# Mutating a nanobody against a Rothia HAD family phosphatase

The target is a HAD family phosphatase from Rothia, possibly a single domain of it.

Target sequence: MFDLHSAPAGFTPACAVFDCDGVLLDSETLWCEIQAEMFKHYRVPLTPELEASLVGISADDLATRLADLTPLAADFDGSPEAFRDSVYTTIATAEFDIIDRGVTAIEGALAVVKLLSAKIPVAVASNSGSALLTKKLTHFGYTPYLSTWVSSHDVRSGKPAPDIYREAVRRLGFTPEQALTVEDSVVGLAAATGAGTRCLVYQSEPDAATPAPLLTAGIGRFNSFTDPALLAQLDAWVGHLPDRECPAT

Starting nanobody, numbered sequentially rather than by an antibody scheme: QLQLQESGPGLVKPSETLSLTCTVSGGSISDRKYLWGWIRQPPGKGLEWIGHIYYTGYTYYNPSLENRVTISVDTSKNQFSLKLSSVTAADTAVYYCARHPGGYPPRLYFDYRGQGTLVTVSS

All structures and outcomes here are computed predictions, not laboratory measurements.

## Y54V

The starting nanobody is the first template, the best design so far, on which each mutant is built. Its Y54, in CDR2, hydrogen-bonds to target Y88 and rests against target F96 and A131. Does Y54V damage binding?

Prediction: It does; binding suffers. The mutant cannot be placed reliably on the target. Valine has no hydroxyl for the hydrogen bond and is probably too short to fill the ring's space.

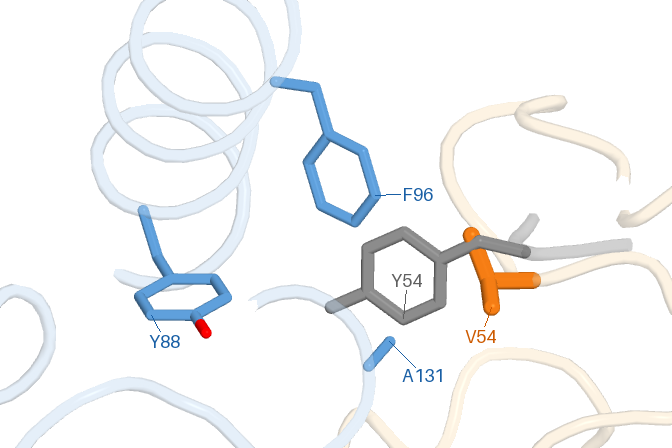
Y54V with target Y88, F96 and A131, showing the old side chain in gray, the new one in orange and target residues in blue. Only one of the repeated predictions is pictured each time, with dashes for its possible hydrogen bonds; the text counts only contacts that most of the models share.

## P101Y

The backbone of binder P101, in CDR3, hydrogen-bonds to target S130. Is P101Y a neutral change as far as binding goes?

Prediction: No, it's detrimental, and no dependable binding geometry emerges. Tyrosine could make the same backbone bond, so the cost may come from its bulk or from losing proline's rigidity.

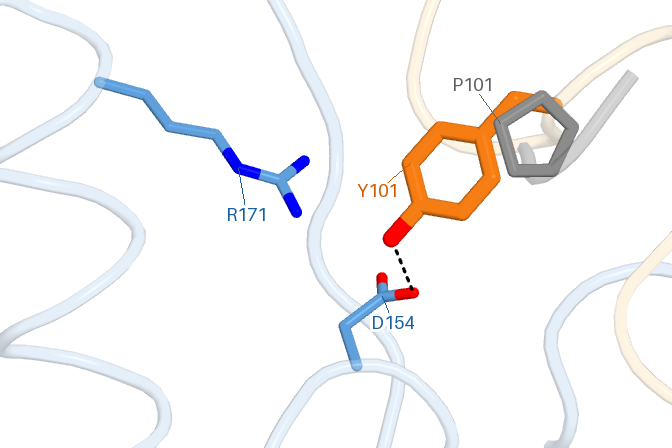
P101Y with target D154 and R171.

## L108S

Binder L108, in CDR3, has no consistent contact with the target. Does binding survive L108S intact?

Prediction: Yes, essentially intact. Serine makes no lasting contact either, which probably explains the tolerance. Binder Y58 gains a hydrogen bond to target D97, but with no overall improvement the template keeps leucine.

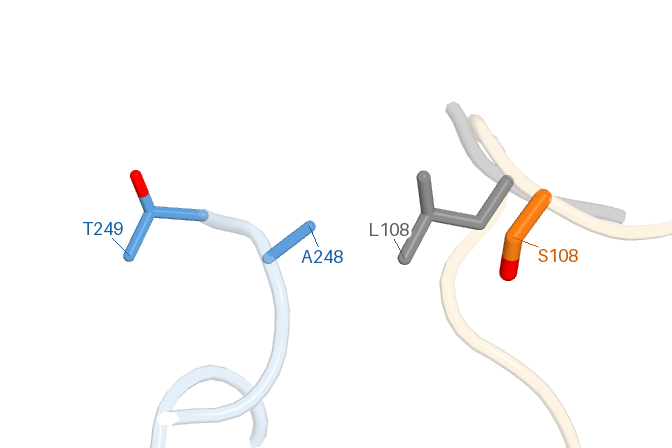
L108S with target A248 and T249.

## Y54L

Binder Y54 lies against target F96 and A131 while hydrogen-bonding to Y88. If Y54L went into the binder, would the complex be more or less stable?

Prediction: Much less stable, with no trustworthy pose. Leucine, like valine, is a poor substitute, suggesting that hydrophobicity alone is not enough and that this site needs the aromatic ring, the hydroxyl or both.

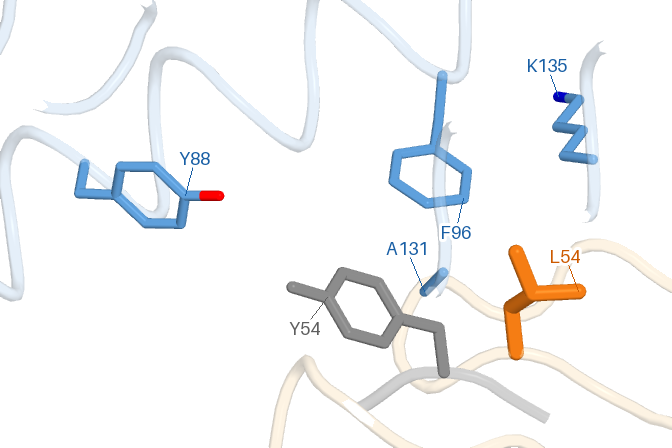
Y54L with target Y88, F96, A131 and K135.

## L35D

In CDR1, binder L35 packs against A131 and T134 on a target helix. Does L35D damage binding?

Prediction: It does; binding suffers, and the nanobody's placement becomes uncertain. Aspartate would bring a charge to a spot that suits a nonpolar side chain, probably giving up water with little in return.

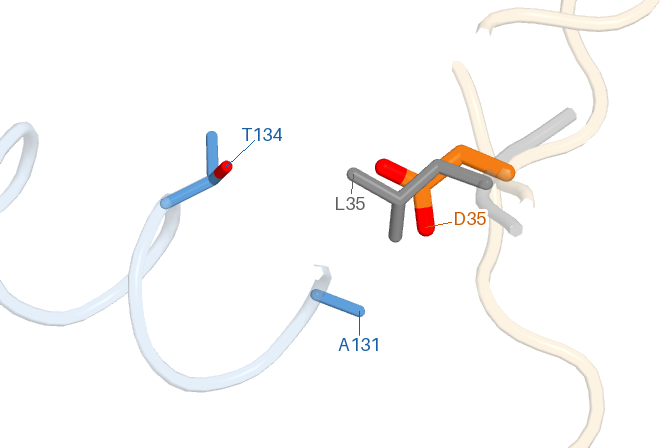
L35D with target A131 and T134.

## K33S

Binder K33, also in CDR1, leans on target H153. Is K33S neutral for binding?

Prediction: No, it's strongly detrimental, and the mutant has no well-defined position on the target. Lysine's long chain probably supplies packing against the histidine that serine is too short to provide.

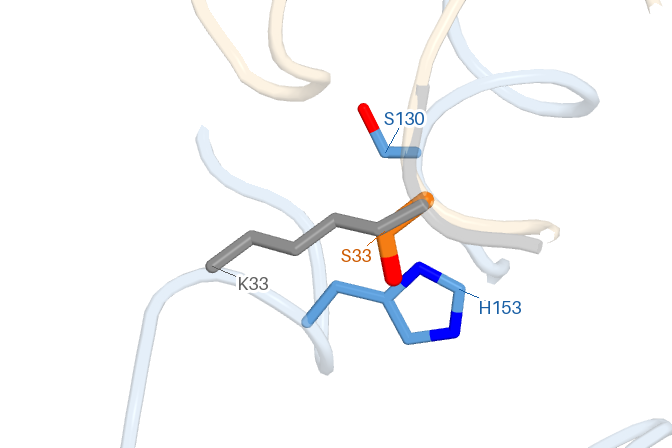
K33S laid onto the template's pose, with target S130 and H153.

## G102Y

Binder G102, in CDR3, only grazes target S130, T134 and W149. Does binding survive G102Y intact?

Prediction: No, it weakens sharply, and no convincing complex is modelled. The light contacts need not mean spare room: glycine likely lets the loop pass so close to the target that a ring cannot fit.

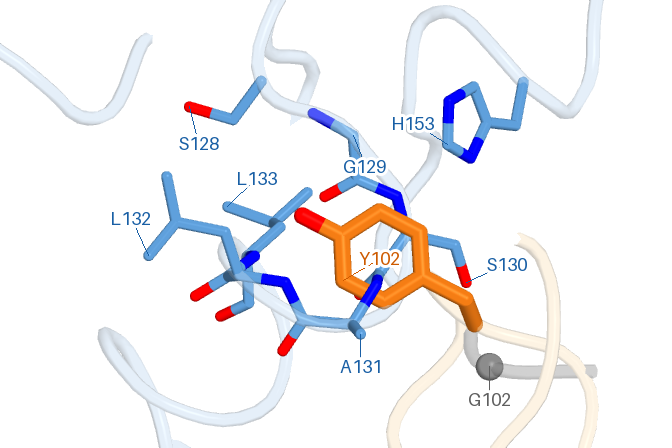
G102Y laid onto the template's pose, with target residues including S130, A131, L133 and H153.

## R32F

Binder R32, in CDR1, forms salt bridges with target D60 and D85 and lies against Y88. With R32F in the binder, would the complex be more or less stable?

Prediction: Much less stable, with no reliable arrangement of the two chains. Phenylalanine might still pack against target Y88, but it cannot pair with the aspartates, so the lost charge is a likely cause.

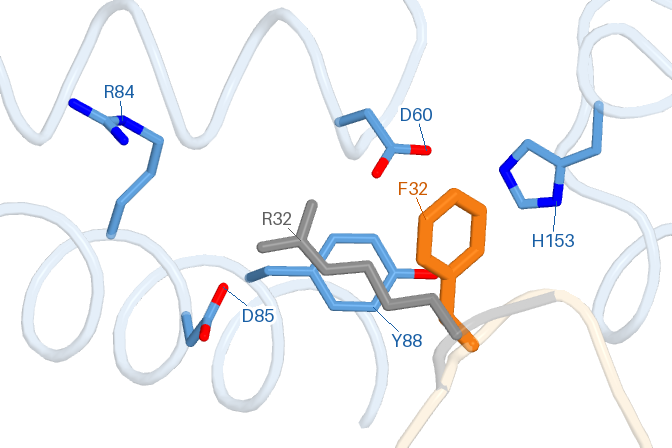
R32F laid onto the template's pose, with target D60, R84, D85, Y88 and H153.

## G103H

The backbone of binder G103, in CDR3, hydrogen-bonds to target T148 and to the backbone of W149, which lies in a target strand. Does G103H damage binding?

Prediction: It does; binding suffers badly, and the pose is unresolved. Backbone pairing requires a close approach, which a histidine side chain probably blocks or distorts.

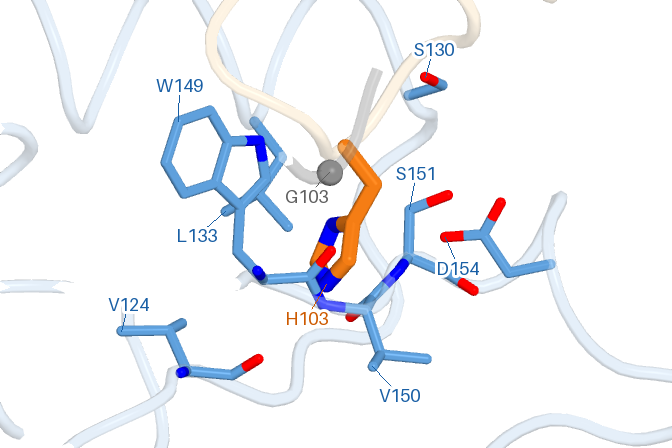
G103H laid onto the template's pose, with target residues including S130, L133, W149 and D154.

## T56V

Binder T56, in CDR2, brushes T89 and T93 on a target helix. Is T56V a neutral change as far as binding goes?

Prediction: No, it's beneficial, and this mutant becomes the template. Valine lightly touches target T89, A92 and T93, while binder Y55 loses its hydrogen bond to target T89. Replacing a hydroxyl with a methyl keeps the branched shape and may better suit the methyl groups on this helix face, though such faint contacts explain little.

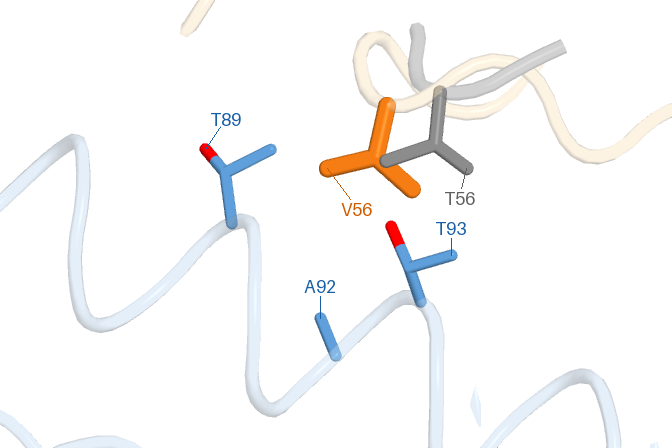
T56V with target T89, A92 and T93.

## Y55I

In the template, which now carries T56V, CDR2 residue Y55 sits against target Y88. Does binding survive Y55I intact?

Prediction: No, it weakens. Isoleucine keeps no regular contact, probably because it lacks the ring's reach. Binder V56 and Y60 gain packing with target A92 and T138, respectively. However, binder L35 leaves target T134, and binder Y60 loses its hydrogen bonds to the target backbone at A131 and K135.

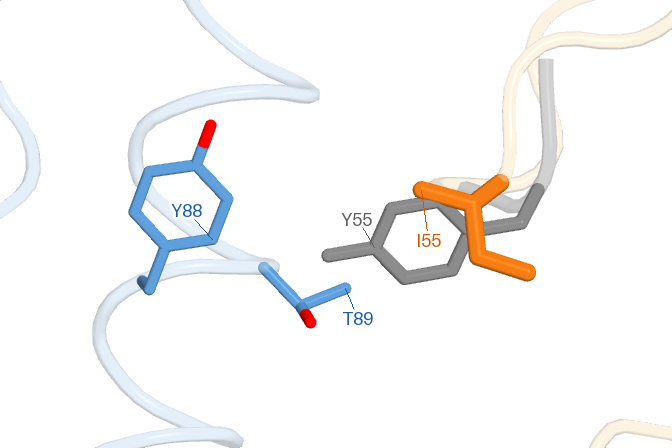
Y55I with target Y88 and T89.

## P105G

Binder P105, in CDR3, packs against target W149 and T249. If P105G went into the binder, would the complex be more or less stable?

Prediction: Much less stable, and the mutant cannot be positioned with confidence. Glycine removes the ring that meets the tryptophan and makes the loop more flexible; either could account for the loss.

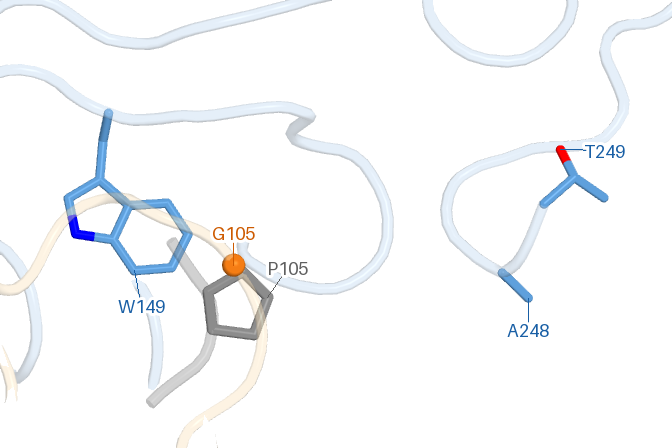
P105G with target W149, A248 and T249.

## R107K

Binder R107, in CDR3, touches T249, the last residue of the target chain, and hydrogen-bonds to its backbone. Does R107K damage binding?

Prediction: It doesn't; binding is stable. Lysine holds no persistent contact, so the interaction with this possibly mobile chain end seems to contribute little. The template keeps arginine.

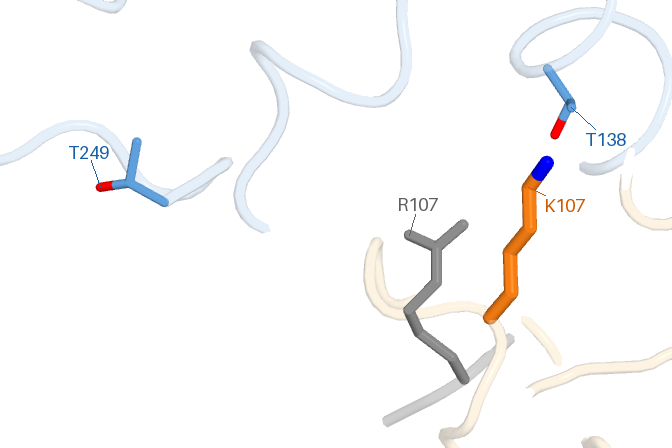
R107K with target T138 and T249.

## Y58M

Binder Y58, in CDR2, rests on target F96. Is Y58M neutral for binding?

Prediction: No, it's detrimental. Methionine still meets target F96 and also reaches K135. Binder V56 gains packing with target F96, while binder L35 loses target T134. These contacts do not clearly explain the decline, but a flexible chain may be a poorer partner for phenylalanine than a flat ring.

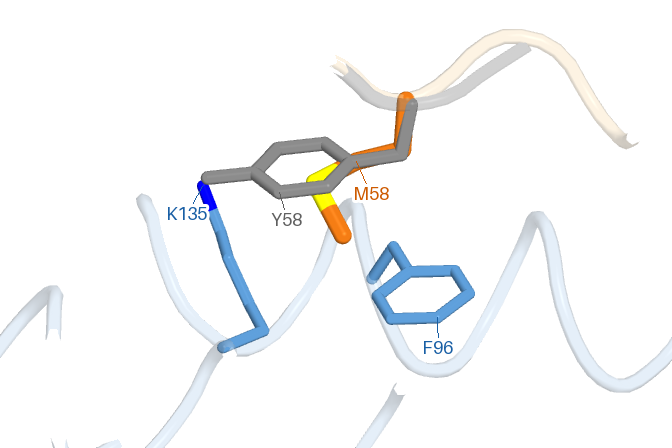
Y58M with target F96 and K135.

## P106N

Binder P106, in CDR3, has no consistent contact with the target. Does binding survive P106N intact?

Prediction: Yes, and it improves, so P106N joins T56V in the template. Asparagine makes no lasting contact either. Binder L35 loses its packing with target T134, and binder Y60 its hydrogen bond to the backbone of target K135. The contacts do not explain the gain; releasing proline's constraint may let CDR3 settle more comfortably.

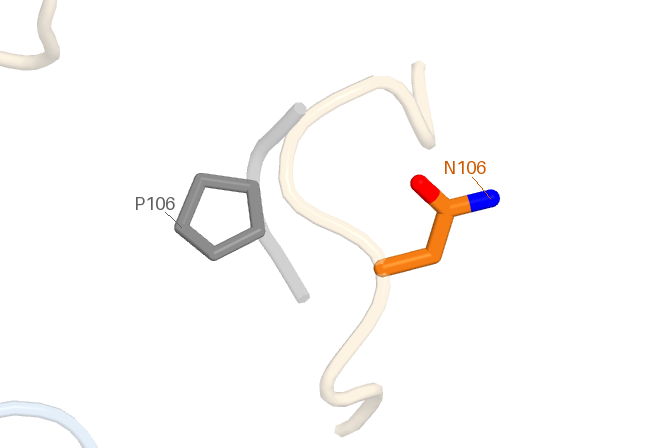
P106N, with the old binder laid onto the new pose and no target residue close enough to draw.

## P105R

Binder P105, now next to N106, lies against target W149. With P105R in the binder, would the complex be more or less stable?

Prediction: Much less stable, leaving no credible pose. Both tiny glycine and long, charged arginine do badly here, which points to a need for proline's compact ring or the backbone shape it sets.

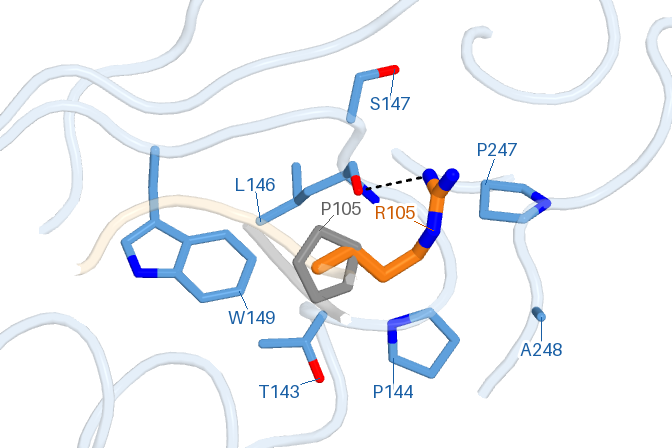
P105R with target residues including T143, L146, S147 and W149.

## Y104R

Binder Y104, in CDR3, packs against target T148. Does Y104R damage binding?

Prediction: It does; binding suffers greatly. The new arginine lies close to target R171, and repulsion between the positive charges is the likely reason. Binder N106 picks up packing with target T249, which does not make up for it.

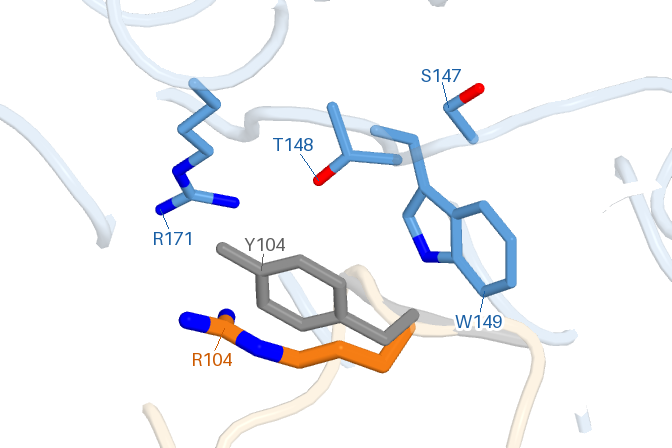
Y104R with target S147, T148, W149 and R171.

## The final design: T56V/P106N

The best design overall is T56V/P106N. It is predicted to bind far better than the starting nanobody, with moderate confidence in the modelled interface.

Final sequence: QLQLQESGPGLVKPSETLSLTCTVSGGSISDRKYLWGWIRQPPGKGLEWIGHIYYVGYTYYNPSLENRVTISVDTSKNQFSLKLSSVTAADTAVYYCARHPGGYPNRLYFDYRGQGTLVTVSS

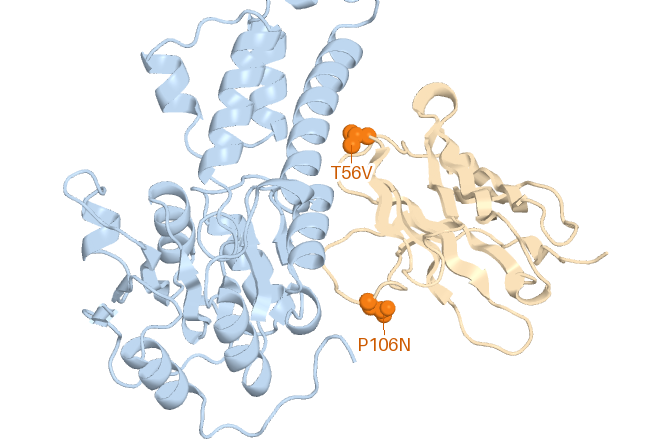
The whole final complex, with the target in pale blue, the binder in pale orange and the T56V/P106N side chains as orange spheres.

## What does this target want from a binder?

In CDR1, the predictions favor a positive R32 for target D60 and D85, a long K33 against target H153, and a nonpolar L35 against target A131.

In CDR2, they favor tyrosines at binder positions 54, 55 and 58. In the final model, their rings pack around target Y88 and F96 while they hydrogen-bond to target Y88, D85 and D97, respectively. Binder Y60 meets target A131 and K135 but is untested. At binder position 56, valine is favored over threonine beside target T89.

In CDR3, they favor keeping P101, the glycines at 102 and 103 that bring the backbone up to the target strand, Y104 against target T148, and P105 against target W149. The binder's next positions are more forgiving: asparagine helps at 106, while lysine at 107 and serine at 108 make little difference.

The predictions argue against replacing the CDR2 rings with aliphatic chains, adding bulk at the CDR3 glycines, removing R32's charge or shortening K33. They also disfavor a negative charge at binder position 35 and a positive one beside target R171.